A tyrosine on a helix of the bacterial UPF0250 protein PN36_04485 lay near the middle of the site, between a helical face bearing charged side chains and a sheet rich in methionine and other nonpolar residues. The binder was a nanobody. All structures and changes in binding described here were computed, and none was measured.

Target sequence: MNDEDIDLFDFPCEFSLKVMGKSADDFEVLIVKIVRRHCQDLGAVTTRSSKGGKYMSVTVAITAQSRIQLDALYTELSGHERVVMVL

Starting nanobody: EVQLVESGGGLVQAGGSLRLSCAASGSISSYEGMGWYRQAPGKQRVVVASIPSHGYIYYSNSVKGRFTISRDNAKNTVYLQMNSLKPEDTAVYYCWLYGSDFERYWGQGTQVTVSS

The two are predicted to dock like this:
């Protein structure tokens, strides 16, 4: 198995998206709003905060329908000024 | 306590190839992803490719089809194979690692220069 084959998805597939940013009361709502522009069905949405409370992450479960959908979602999130990291 | 060591940068002519390596050392018992940023002169740092511990591998549109990110778990090393290089790929390339509990690590960067 080479590393290039590890990341071939069989769509539709379940995917857990993690988005980190500076802590704010509206951060979860912001991320969910962005994700809903790309995905109709969202699963669990959970949040965690860093030890000092400076950062938070929003984890959104989605059912991804295509590589194109994932690429578009990841590109919008990665380019957003409020987003520090998308995984 | 994670250290990232980048290598493989250099000068190459357009159309050529380079392979970047990023070896991670230290206590990496739990992490969420690794990847590459690049920063061209006068521009902000942008994501090139990312490889999570599990899940979706991302490539920016500018490198899709030309670059391949991979990981060797036995060596805790991430690679970026860069093919069909263009002058606009000229930048400092930074390896990053995102650990659990919001830990973030970056390397010192490696220069890639693509001449026309």
């Amino acid at each position: 198995m080479n590393d290039e084959d590890i990341d071939l998805f069989d769509f539709p597939c379940e995917f857990s998206l993690k988005v980190m940013g500076k802590s704010a009361d509206d951060f979860e709502v912001l991320i969910v709003k962005i994700v809903r522009r790309h995905c109709q069905d969202l699963g669990a949405v959970t949040t965690r905060s860093s030890k000092g409370g400076k950062y938070m992450s929003v984890t959104v479960a989605i059912t991804a329908q295509s590589r194109i959908q994932l690429d578009a979602l990841y590109t919008e999130l990665s380019g957003h000024e409020r987003v520090v990291m998308v995984l | 306590e994670v250290q990232l060591v980048e290598s493989g940068g250099g000068l190459v002519q357009a159309g050529g190839s380079l392979r970047l390596s990023c070896a991670a050392s230290g206590s990496i018992s739990s992490y969420e992803g690794m990847g590459w940023y690049r920063q061209a002169p006068g521009k902000q740092r942008v994501v090139v490719a990312s490889i999570p511990s599990h899940g979706y591998i991302y490539y920016s549109n500018s490198v899709k089809g030309r670059f391949t990110i991979s990981r060797d778990n036995a060596k805790n090393t991430v690679y970026l194979q860069m093919n069909s290089l263009k002058p606009e790929d000229t930048a400092v390339y930074y390896c990053w690692l995102y650990g659990s509990d919001f830990e973030r690590y970056w390397g010192q960067g490696t220069q890639v220069t693509v001449s026309s």

Numbering runs sequentially along each chain, without an antibody scheme. In the starting model, the binder's CDR2 lay against the target helix carrying R67, D71 and that tyrosine, Y74. CDR3 covered target M20, M85 and L87 and reached R48, while binder E32 in CDR1 formed a salt bridge with target K18.

## Variant 1: S50D

S50D gave a predicted loss in binding relative to the starting design. The binder's S50, in CDR2, had made no steady contact with the target, and with aspartate there the complex could not be modelled reliably. No lost contact explained this, though the position may depend on serine for local structure.

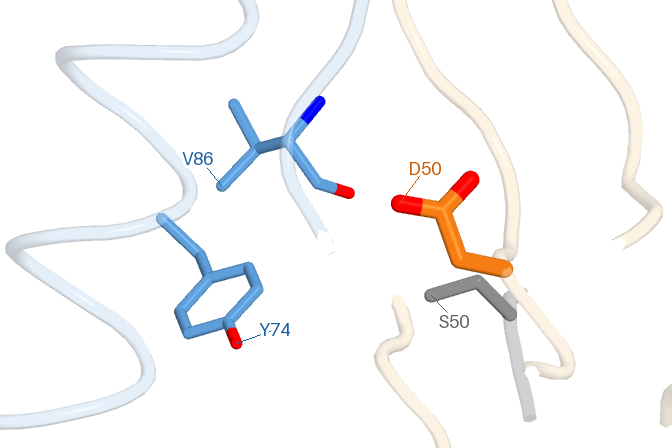
S50D is shown near target Y74 and V86, with the old side chain in gray, the new one in orange and target residues in blue. Dashes in these pictures mark polar contacts in a single prediction; the description keeps to bonds found in a majority of the models.

## Variant 2: Y58V

Y58V was predicted to impair binding. The CDR2 tyrosine had rested against target Y74 and T75 and hydrogen-bonded to T75, whereas the valine variant had no dependable placement. Valine is short and lacks a hydroxyl, so it probably could not supply either interaction with the helix.

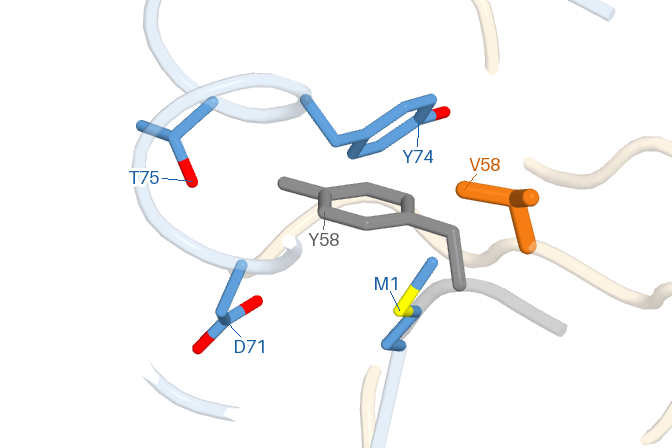
Y58V is shown with target D71, Y74 and T75.

## Variant 3: Y56S

Y56S left predicted binding about the same. The binder's Y56, in CDR2, had nestled among target F9, F15, R67, L70, D71 and Y74, hydrogen-bonding to both the side chain and backbone of D71. Serine touched only F15 and bonded to the backbone of target S16.

The binder also shifted. Its E32 gained a salt bridge to target R48 as its D101 lost one, and its Y58 and K64 reached target L70 and R67, respectively. This rearrangement may have offset the missing ring. The starting design remained the best so far.

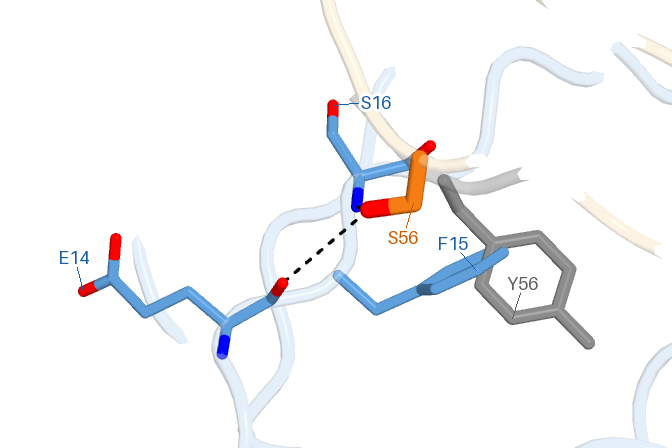
Y56S is shown with target E14, F15 and S16, with the old binder laid onto the new pose.

## Variant 4: Y98R

The predicted effect of Y98R was negative. In CDR3, Y98 had lain against target M20 and L87, and with arginine the binder's position became uncertain. A flexible, charged side chain was plausibly a poor substitute for a ring on this nonpolar patch.

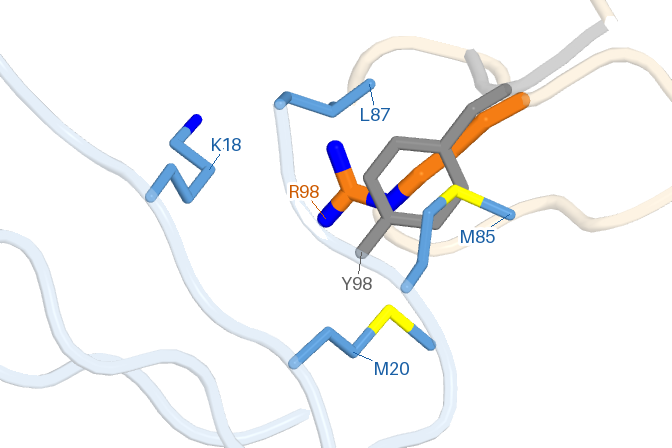
Y98R is shown with target K18, M20, M85 and L87.

## Variant 5: Y98F

Y98F was computed to be unfavorable. Phenylalanine retained the ring that had met target M20 and L87, yet no trustworthy complex emerged. The missing hydroxyl may have mattered, but it had shown no hydrogen bond to the target, so the contacts left this result unexplained.

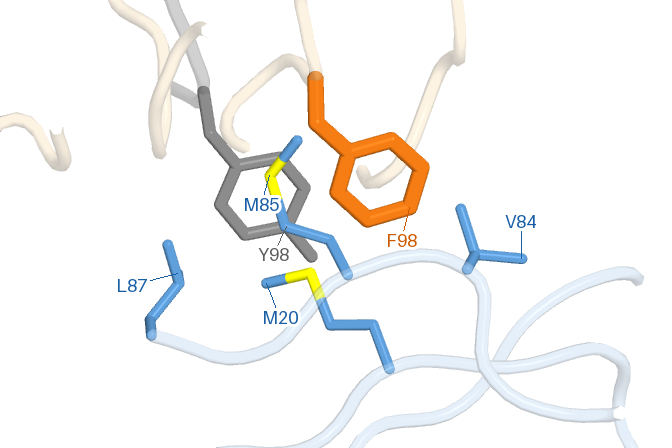
Y98F is shown with target M20, V84, M85 and L87.

## Variant 6: G33L+Y56F

Together, G33L+Y56F produced a predicted loss. The binder's G33, in CDR1, had only grazed target L87, while its Y56 had hydrogen-bonded to target D71. The pair added bulk at the first position and removed the hydroxyl at the second, leaving the binding arrangement unresolved. Either replacement could have been responsible.

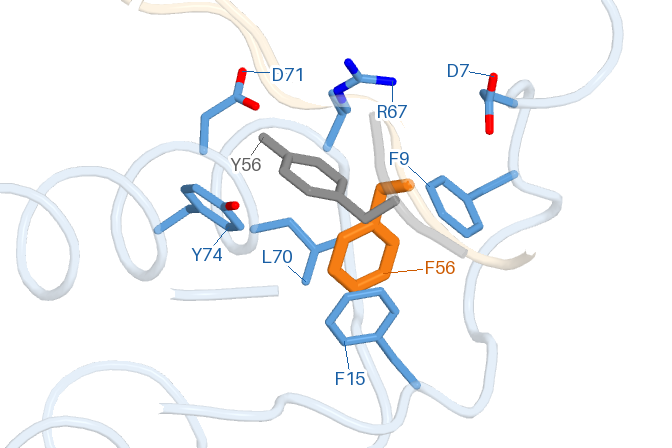
Y56F is shown with target F9, F15, R67, D71 and Y74, with the variant laid onto the earlier design's pose.

## Variant 7: Y56V

Y56V was predicted to impair binding, and no reliable orientation was found. Valine presumably could not span the space between target F9, F15 and the helix, or bond to D71. Size alone was not the explanation, since the smaller serine had been tolerated with a shifted pose and a new hydrogen bond, which valine's side chain cannot make.

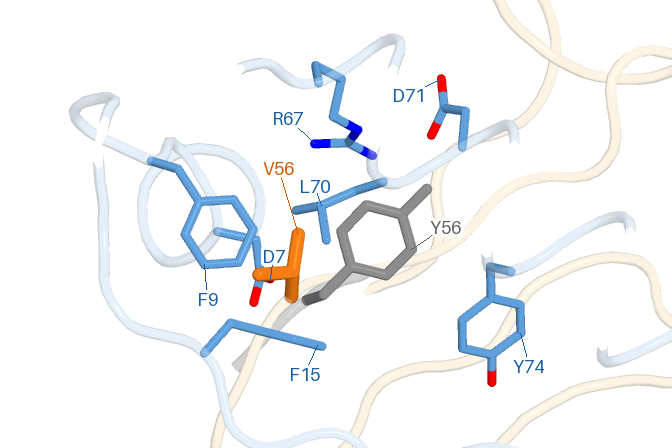
Y56V is shown with target F9, F15, L70, D71 and Y74, with the variant laid onto the earlier design's pose.

## Variant 8: Y98D

For Y98D, the predicted effect was negative. A short carboxylate replaced the ring against target M20 and L87, and the complex was poorly defined. Placing charge on this patch was probably costly, although the phenylalanine result showed that even a neutral aromatic substitute was insufficient.

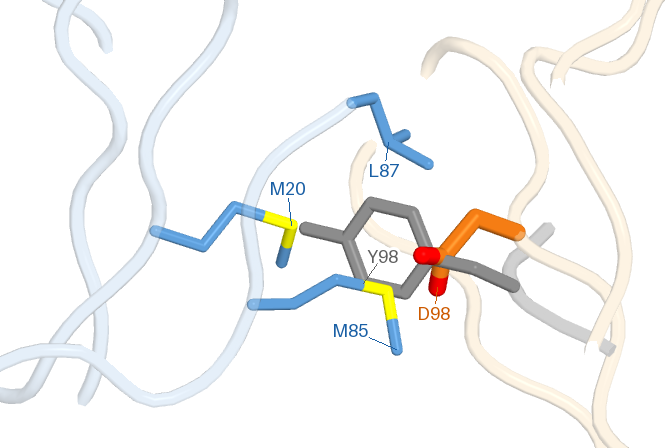
Y98D is shown with target M20, M85 and L87.

## Variant 9: S50G

S50G resulted in a predicted loss, again without a dependable model of the complex. Both adding a charge and removing the side chain had now been unfavorable at a binder position with no steady target contact. That suggested a role for serine in supporting CDR2, which the interface contacts could not confirm.

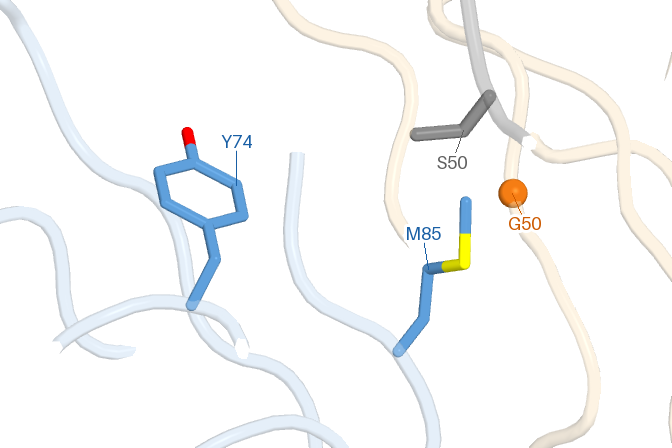
S50G is shown near target Y74 and M85.

## Variant 10: G33W

G33W was computed to be unfavorable. Glycine had made only a glancing contact with target L87, and the tryptophan variant could not be placed with confidence. The large indole may have crowded the interface or disturbed a CDR1 conformation that relied on glycine. The starting design was still the best so far.

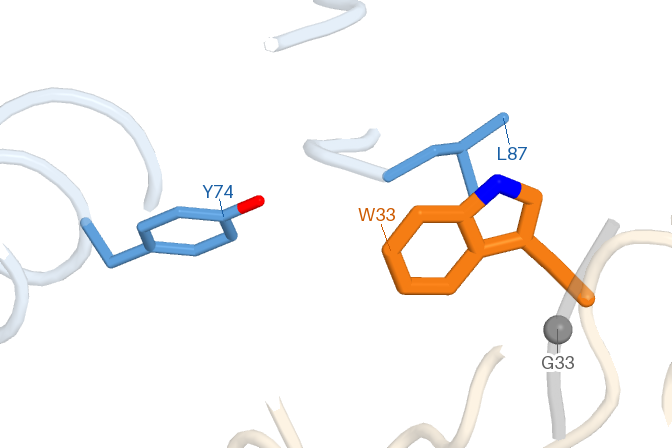
G33W is shown with target Y74 and L87.

## Variant 11: I57K

I57K gave a predicted gain. This CDR2 position hydrogen-bonded to target R67 through its backbone both before and after the replacement. Elsewhere, binder H54 gained contact with target F15 and L87 and a hydrogen bond to Y74, while binder Y56 stopped packing against D71 but kept its hydrogen bonds there.

Lysine may have suited the target's acidic N-terminal region, but no salt bridge appeared, and the benefit could equally have come from the loop settling differently. I57K was carried forward in the best design so far.

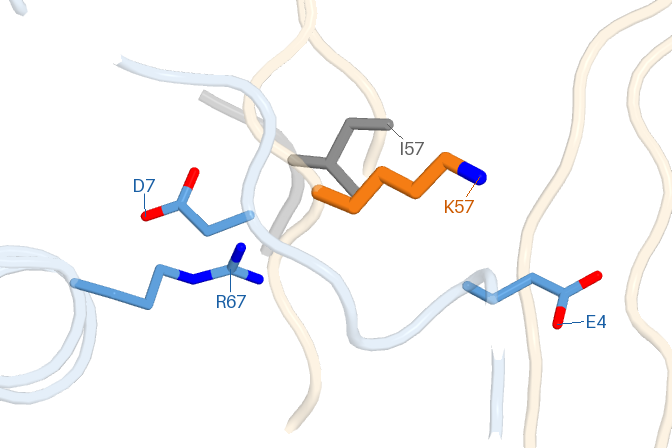
I57K is shown with target E4, D7 and R67.

## Variant 12: Y56D

On the I57K background, Y56D caused a large predicted loss. The tyrosine had been surrounded by target F9, F15, R67, L70 and Y74, and the aspartate variant had no well-defined pose. Unlike neutral serine, aspartate would bring negative charge into a partly nonpolar pocket beside target D71, a likely source of the penalty.

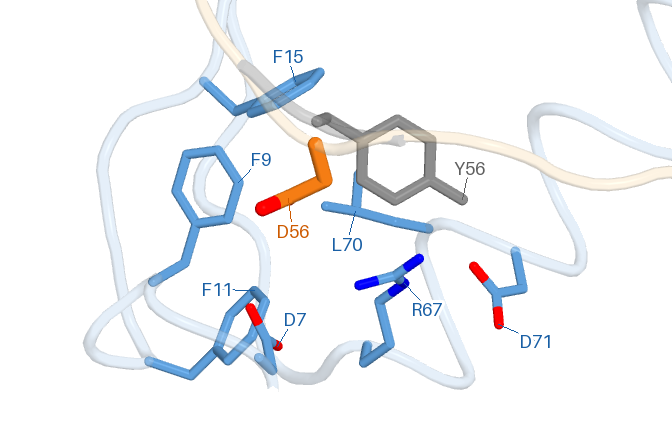
Y56D is shown with target F9, F15, R67, L70 and D71, with the variant laid onto the earlier design's pose.

## Variant 13: Y98L

Y98L was predicted to impair binding. Leucine kept the contact with target M20 but touched M85 instead of L87. Binder E32 and S100 gained polar interactions with target R48, while binder H54 lost its contacts with target F15, Y74 and L87. Since charged, aromatic and aliphatic substitutes had all fared worse, tyrosine's particular combination of shape and polarity seemed to matter.

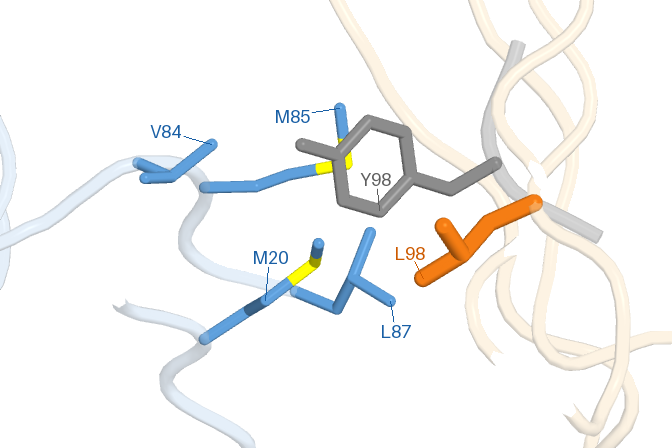
Y98L is shown with target M20, V84, M85 and L87.

## Variant 14: P52V+H54Q

P52V+H54Q was computed to be favorable. In CDR2, valine kept proline's contact with target L87. Glutamine retained histidine's contact with target F15, gave up L87 and the hydrogen bond to Y74, and instead met S16 and bonded to its backbone.

An amide is well suited to the exposed backbone of a strand, and removing proline may have let the loop adjust. Neither replacement was tested alone, so the credit belonged to the pair. Both joined I57K in the best design so far.

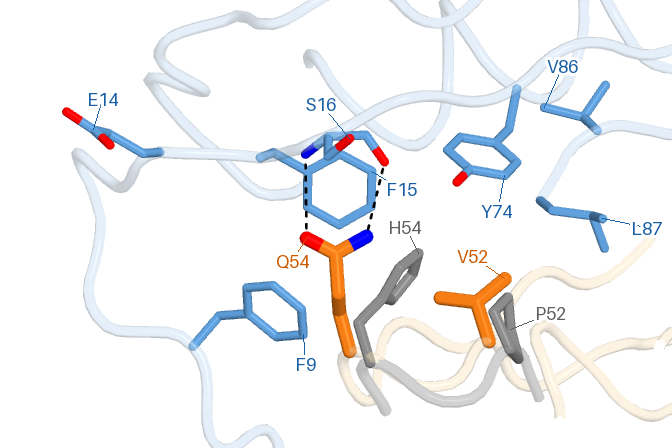
P52V+H54Q is shown with target F15, S16, Y74 and L87.

## Variant 15: Y56V

Y56V, this time in the remodelled CDR2, gave a large predicted loss. Valine touched only target F15, losing the tyrosine's contacts with F9, R67, L70 and Y74 and its hydrogen bonds to D71. No compensating interactions appeared, in contrast to the earlier serine variant.

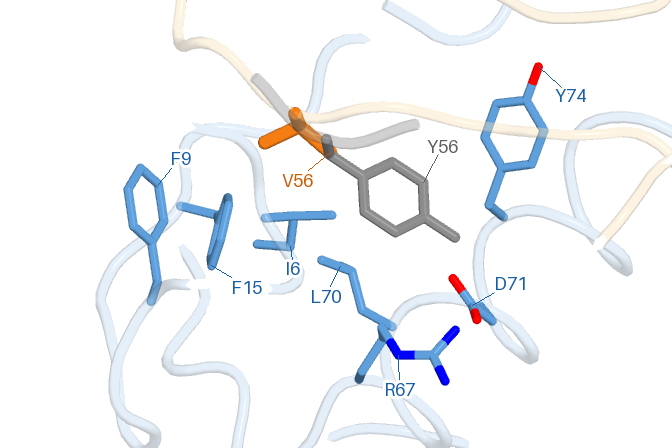
Y56V is shown with target F9, F15, R67, L70, D71 and Y74.

## Variant 16: D101N+R104L

The predicted effect of D101N+R104L was roughly neutral. In CDR3, asparagine lost aspartate's salt bridge to target R48, and leucine touched target M85 where arginine had leaned on target Y55. Binder F102 lost contact with target M20 and S49, but binder Y37 and Y58 gained hydrogen bonds to the target's V84 backbone and T75, respectively. The changes may have cancelled, and the pair was not kept.

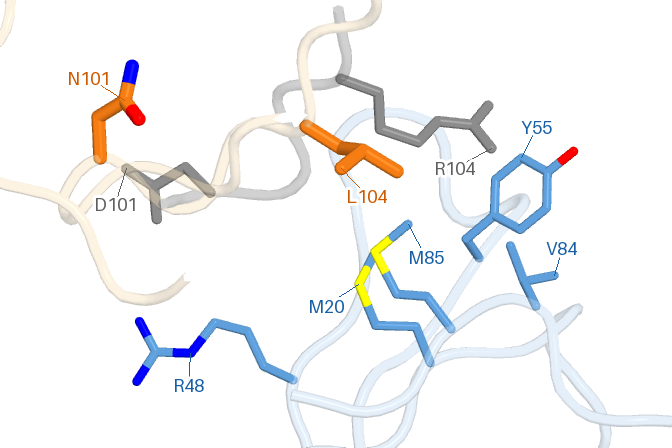
D101N+R104L is shown with target M20, R48, Y55, V84 and M85.

## Variant 17: Q54S+W96I

Q54S+W96I was predicted to impair binding. Serine in CDR2 only brushed target F9 and F15, losing glutamine's hydrogen bond to the S16 backbone. Isoleucine at the base of CDR3 lost tryptophan's contact with target M85. The binder shifted, and its Y98 left target M20. Both smaller side chains apparently fell short of their partners, but their separate effects could not be assigned.

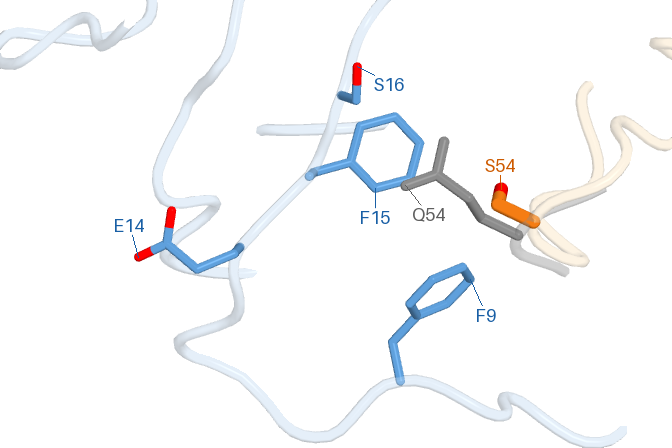
Q54S is shown with target F9, E14, F15 and S16.

## Variant 18: M34L

M34L produced a predicted gain and was kept. Neither methionine nor leucine at this CDR1 position made steady contact with the target. Nevertheless, binder V52 gained contact with target Y74, and binder S53 met target F15 and hydrogen-bonded to the S16 backbone. Binder E32 stopped packing against target K18 but retained the salt bridge. The effect was probably indirect, with altered packing inside the nanobody repositioning CDR2.

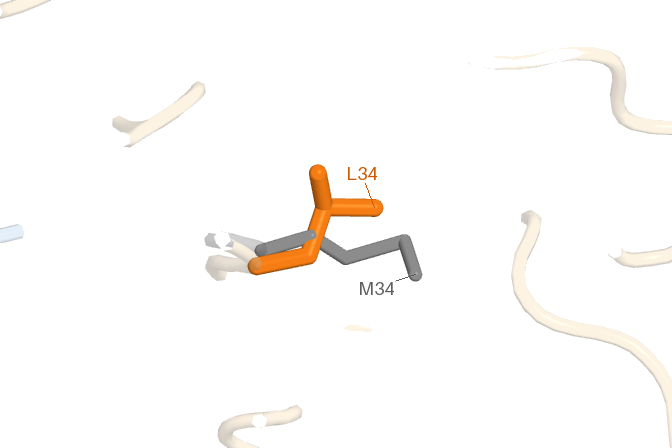
M34L is shown with no target residue close enough to be drawn.

## The final design and what the target favored

The best design overall carried M34L+P52V+H54Q+I57K. It showed a large predicted gain over the start, and its interface was modelled with confidence.

Final sequence: EVQLVESGGGLVQAGGSLRLSCAASGSISSYEGLGWYRQAPGKQRVVVASIVSQGYKYYSNSVKGRFTISRDNAKNTVYLQMNSLKPEDTAVYYCWLYGSDFERYWGQGTQVTVSS

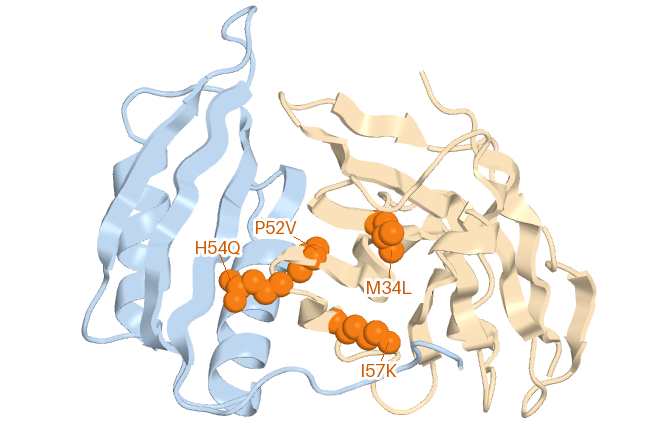
The final complex is shown with the target in pale blue, the binder in pale orange and the side chains that differ from the start as orange spheres.

The predictions favored a CDR2 that engaged both the target's helix and its neighboring strand. Tyrosine at binder position 56 filled the pocket around target F9, F15, L70 and Y74 and bonded to D71, while tyrosine at 58 covered target Y74, T75 and S78. Polar S53 and Q54 bonded to the target backbone around E14 and S16, beside a compact nonpolar V52. Lysine at 57 and leucine at 34 were favored without any side-chain contact to explain them directly.

On the sheet, the models favored tyrosine at binder position 98 over target M20, M85 and L87, flanked by aromatic W96 and F102, though F102 was never varied. Binder E32, K64 and D101 paired with target K18, D71 and R48, respectively, but the last bridge could be given up alongside R104L with little predicted change.

The predictions argued against valine or aspartate at binder position 56, where only serine had been tolerated, in a shifted pose. They also disfavored valine at 58, a bulky residue at 33, and every tested substitute for the binder's S50 and Y98.